User: What surface does this nanobody cover on its target, the very short patch repair endonuclease from Alphaproteobacteria?

Target: MRAPRPDPDTSARMAMVRQRGTEIEATVATVLRELGLRYRKNVKKLPGSPDFANRSRNWAVFVNGCFWHHHTGCRRATIPKSNSDFWTTKFRDNRRRDARAIRRLRQDGYRVVVIWECERDRIRAKLGKILETCRIDSR

Starting nanobody: QLQLVESGGGLVQAGGSMRLSCAASGSISDKLIGWHRQAPGKQRELVAAIEGEKIYYDDSVKGRFTISRDNTKNTVYLQMNSLKVEDTAVYYCARIIIRRGSLYGYWGQGTQVTVSS

Reply: It covers a helical face bearing the target's F86, W87, K90, F91 and N94, plus neighboring strands and loops around D51, F62 and G65. Numbering is sequential along each chain, with no antibody scheme. The complexes are computer models, and every outcome is predicted from them rather than measured.

User: What does the binder mutation Y104→P do in the first round?

Reply: It scores below the starting design. This CDR3 tyrosine only grazes the target's A15, yet with proline the binder has no reliable placement. So light a contact explains little, though proline may restrict the loop's backbone.

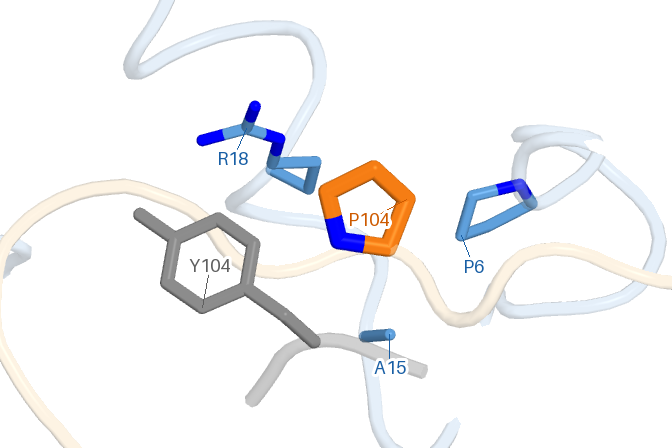
Y104→P overlaid on the earlier pose, with the old side chain gray, the new one orange and target P6, A15 and R18 blue. These views use one predicted model apiece and draw its polar contacts as dashes; the discussion ignores those that don't recur across predictions.

User: And L103→S next door?

Reply: Predicted binding is weaker than at the start. Leucine rests against the target's W87 and F91, whereas the serine variant cannot be placed confidently. A small polar group probably covers those aromatic rings poorly.

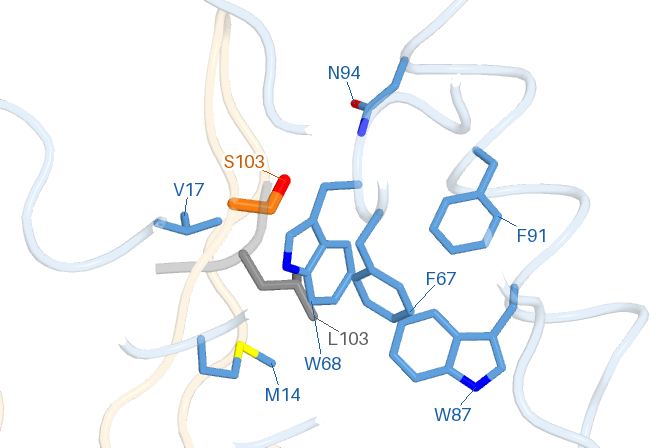
L103→S with target W68, W87 and F91.

User: What about Y56→K in CDR2?

Reply: The mutation is computed to be unfavorable, so the starting design remains the running best. Tyrosine lies against the target's F86 and W87, and lysine yields no dependable pose. A flexible, charged chain seems a poor substitute for a ring here.

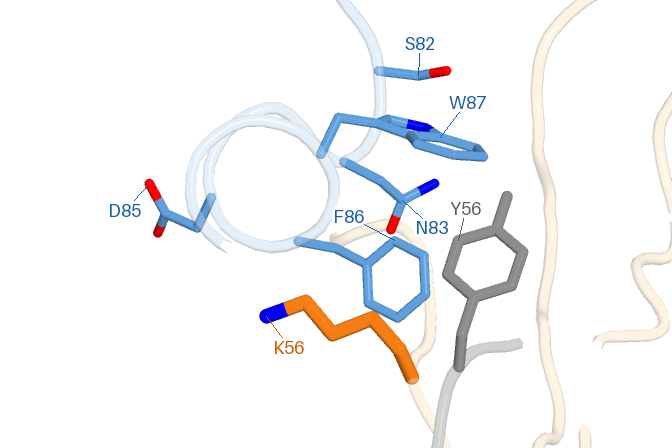
Y56→K with target N83, F86 and W87.

User: How does G105→M in CDR3 fare?

Reply: Predicted affinity increases, and M105 is carried forward in the running best. Glycine has no steady contact, while methionine brushes the target's W87. The pose shifts: binder L32 and L46 leave W87 and gain target K90 and F86, respectively, and binder Y56 hydrogen-bonds to target N83. The benefit may owe more to this rearrangement than to methionine's own light contact.

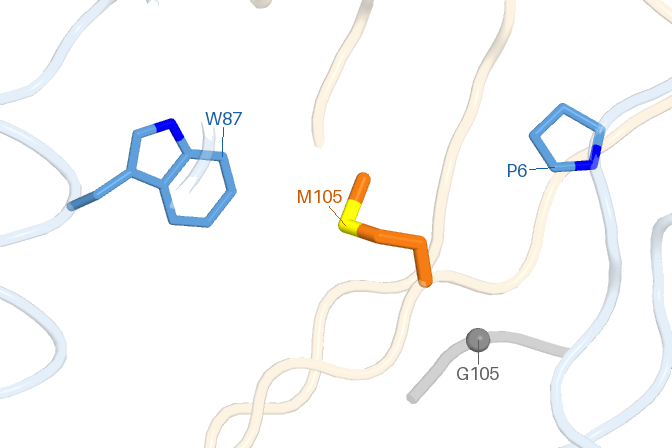
G105→M with target P6 and W87.

User: What happens with G101→S in the same loop?

Reply: It scores below the running best. Glycine's backbone hydrogen bond to target N94 gives way to serine packing against target G21. The binder shifts, gaining salt bridges but losing some packing on the target's F86, W87 and K90. The loop may lack room for a side chain here.

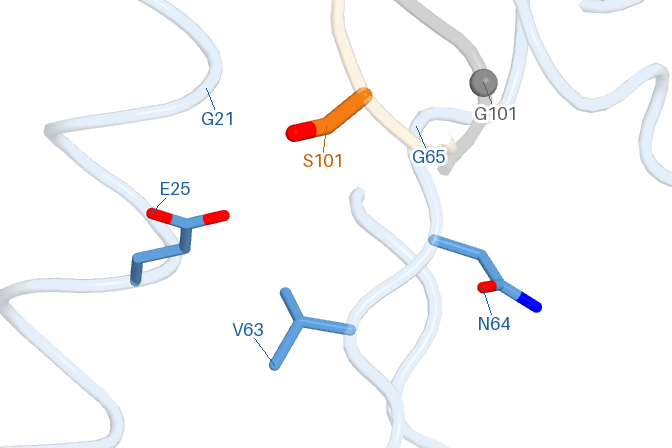
G101→S with target G21, N64 and G65, the old binder overlaid on the new pose.

User: And Y56→F?

Reply: The score is about level, so tyrosine stays. Phenylalanine keeps the packing against target N83 and F86 but loses the hydrogen bond to N83, and the pose moves. Together with the lysine result, this suggests that the ring matters more than the hydroxyl.

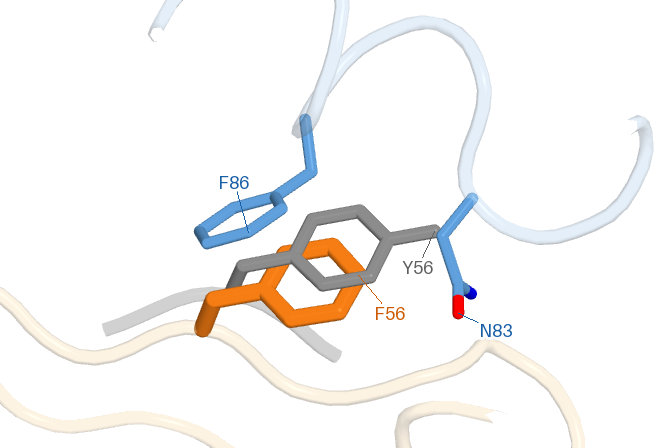
Y56→F with target N83 and F86.

User: What does G101→A do?

Reply: Predicted affinity decreases. The backbone bond to target N94 disappears, and alanine only skims residues including the target's V63, N64 and G65. The binder rearranges much as it does with serine, suggesting that this spot needs glycine's small size or backbone freedom.

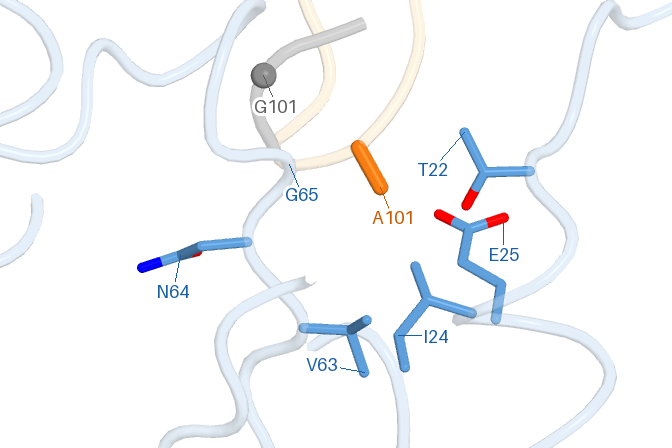
G101→A with target I24, E25 and N64, the old binder overlaid on the new pose.

User: How about D30→G in CDR1?

Reply: Predicted binding is essentially unchanged, and the mutation is not kept. Neither residue holds a steady contact with the target. The pose shifts and binder Y56 stops packing against target N83, at no evident cost.

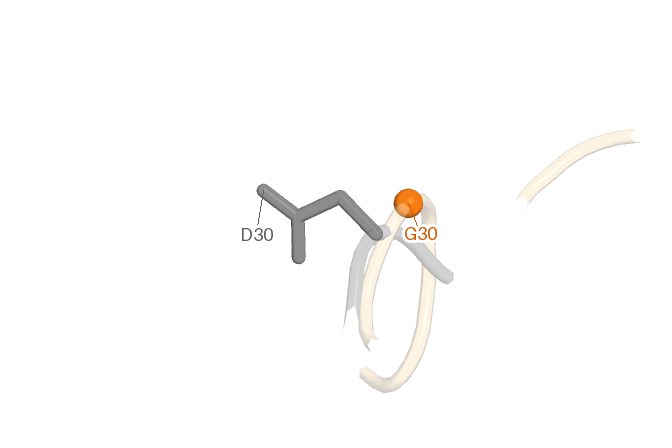
D30→G, with no target residue near enough to draw.

User: And Y106→Q in CDR3?

Reply: It scores about the same, leaving the running best in place. Tyrosine leans on target R18, while glutamine just reaches target M14. In the shifted pose, binder L103 gains packing on target W68 and binder I98 loses its backbone bond to target N94, changes that may offset each other.

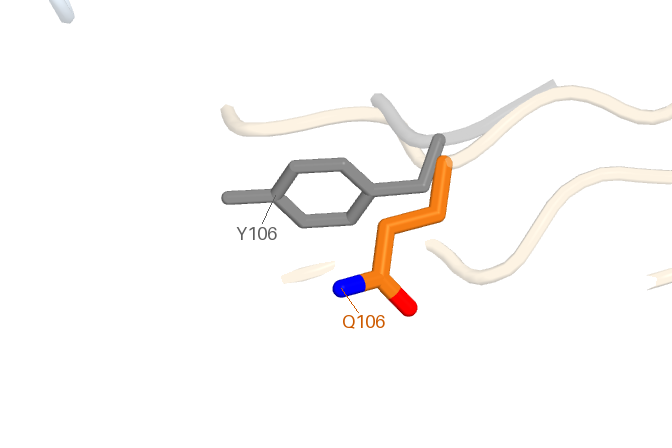
Y106→Q, the old binder overlaid on the new pose, with no target residue near enough to draw.

User: What comes of I98→Q, also in CDR3?

Reply: Predicted binding is far weaker. Isoleucine nestles among the target's W87, K90, F91 and N94, with its backbone hydrogen-bonded to N94. Glutamine leaves no trustworthy pose, plausibly because burying a polar amide in this largely hydrophobic patch is costly.

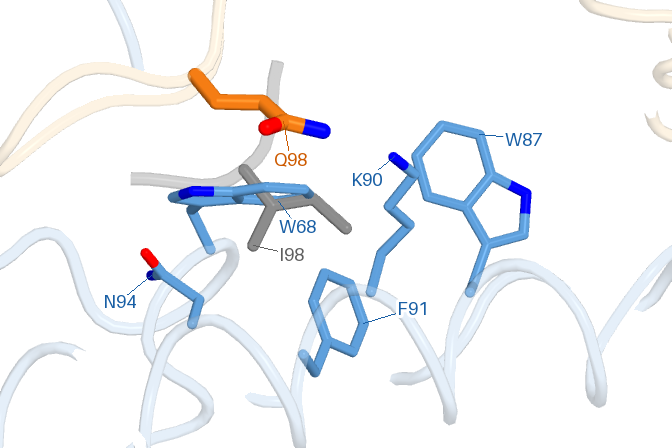
I98→Q with target W87, K90, F91 and N94.

User: How does the round with R100→A go?

Reply: This CDR3 variant is inferior by the score. Arginine forms a salt bridge with target D51, hydrogen-bonds to the backbone of G48 and S49, and lies against F62 and N64. Alanine keeps a backbone bond to target G65 and makes one to D98, but these apparently cannot replace the side chain's contacts.

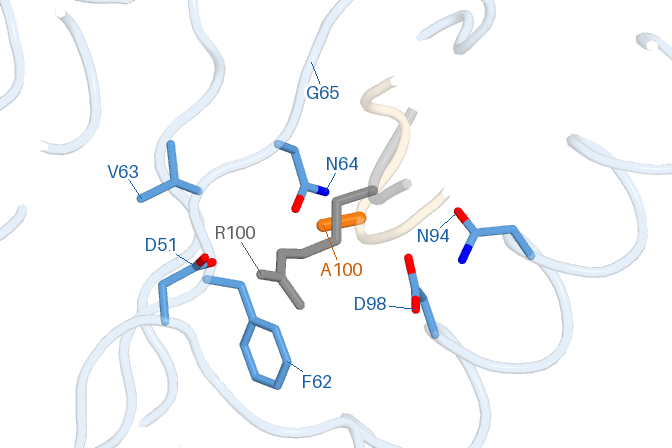
R100→A with target D51, F62, N64, G65 and D98.

User: What about Y106→T?

Reply: Predicted affinity holds roughly steady, and tyrosine is retained. Threonine gives up the packing on target R18 and finds no lasting replacement. As with glutamine, that contact looks dispensable.

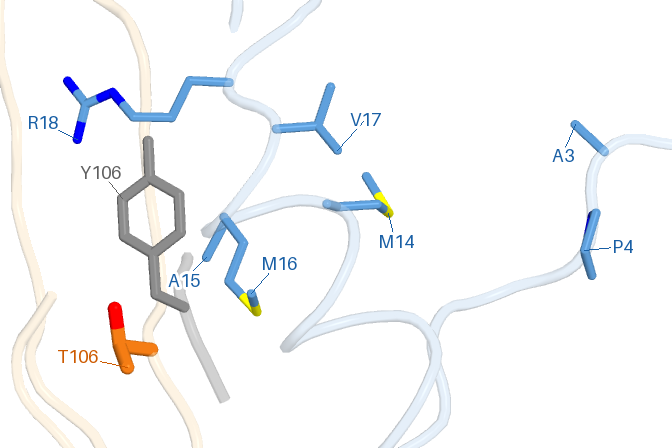
Y106→T with target M14, A15 and R18.

User: And I98→Y?

Reply: It scores far below the running best. Isoleucine's fit against target W87, K90, F91 and N94 gives way to a complex that cannot be modeled with confidence. Since glutamine also fares badly, the site probably calls for a side chain that is both compact and nonpolar.

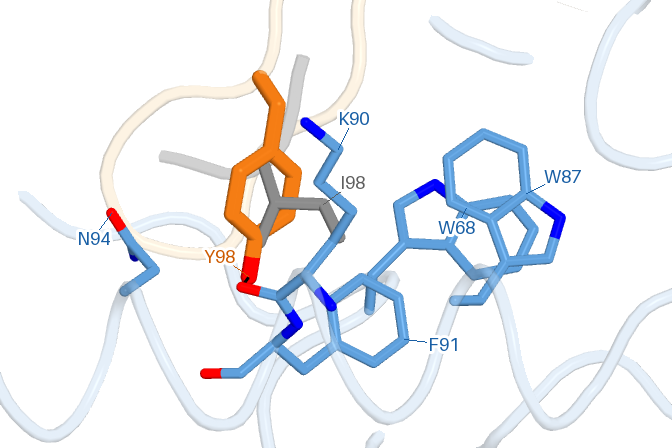
I98→Y with target W68, W87, K90 and F91.

User: What does R100→H do?

Reply: Predicted binding is stronger, so H100 joins M105 in the running best. Histidine keeps the bonds to the target's G48 and G65 backbone and the packing on F62 and N64. It trades the salt bridge with target D51 for a hydrogen bond and adds packing on P50. The pose shifts, and its bonds to target S49 and N94 go, as does binder I98's bond to N94. Given the alanine result, filling this pocket with a hydrogen-bonding side chain seems to matter more than a salt bridge.

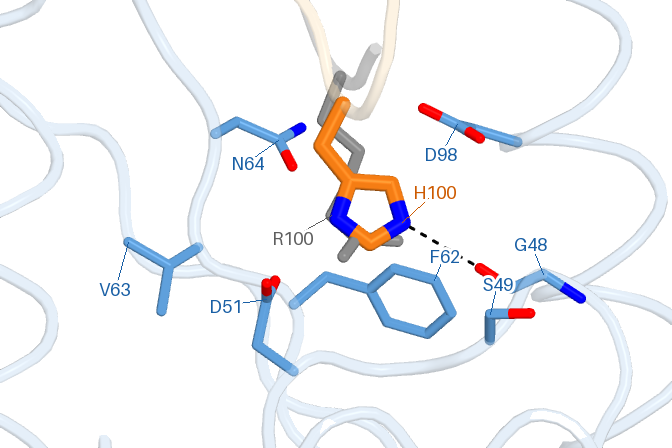
R100→H with target G48, D51, F62 and N64.

User: How does E51→K in CDR2 turn out?

Reply: It is computed to be strongly unfavorable. The binder's glutamate forms a salt bridge with target K90, and the lysine variant has no convincing pose. Reversing the charge likely turns attraction into repulsion.

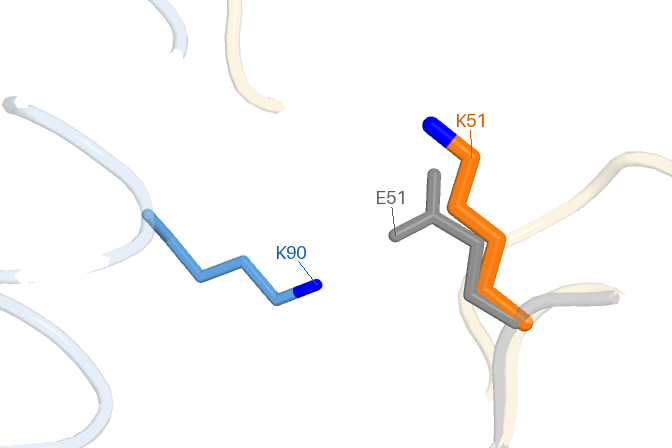
E51→K overlaid on the earlier pose, with target K90.

User: And M105→L?

Reply: Predicted affinity decreases, so methionine stays. It lightly touches target M16, V17 and W87, whereas leucine settles against M14. The pose moves, with binder L32 regaining target W87 while framework residue L46 loses its hold on target N83 and F86. Methionine's flexible, unbranched chain may let the binder seat better.

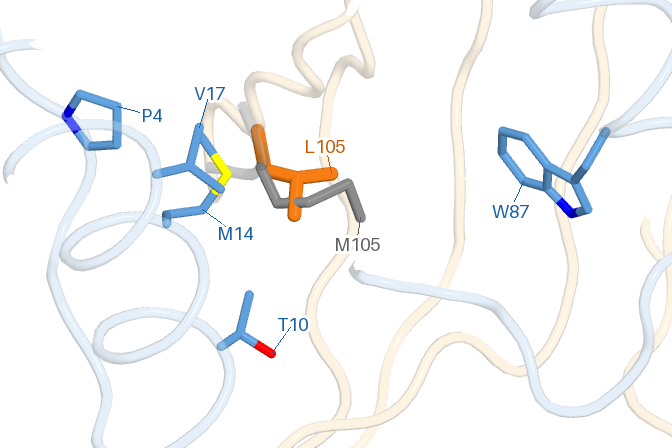
M105→L with target M14, V17 and W87.

User: Which design is best overall?

Reply: The one carrying G105→M and R100→H scores far above the start, although its predicted interface is only moderately confident.

Final nanobody: QLQLVESGGGLVQAGGSMRLSCAASGSISDKLIGWHRQAPGKQRELVAAIEGEKIYYDDSVKGRFTISRDNTKNTVYLQMNSLKVEDTAVYYCARIIIRHGSLYMYWGQGTQVTVSS

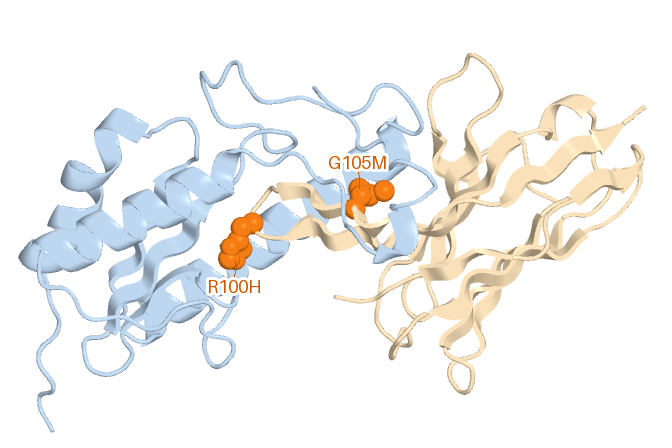
The whole final complex, with the target pale blue, the binder pale orange and its changed side chains, M105 and H100, as orange spheres.

User: What does this target want from a binder?

Reply: The predictions favor hydrophobic cover for the target's F86, W87 and F91, supplied by the binder's compact I98, its L103 and an aromatic ring at 56. They also favor an acidic residue at binder position 51 facing target K90, and histidine at 100 to pack and hydrogen-bond near target D51. Binder R99 forms a salt bridge with D51, though no round tests it. Of the residues tried, glycine does best at binder position 101 and methionine at 105, while 30 and 106 tolerate the changes made.

In the binder, the predictions argue against polar or bulky replacements at 98, serine at 103, lysine at 51 or 56, trimming 100 to alanine, adding a side chain at 101, and proline at 104.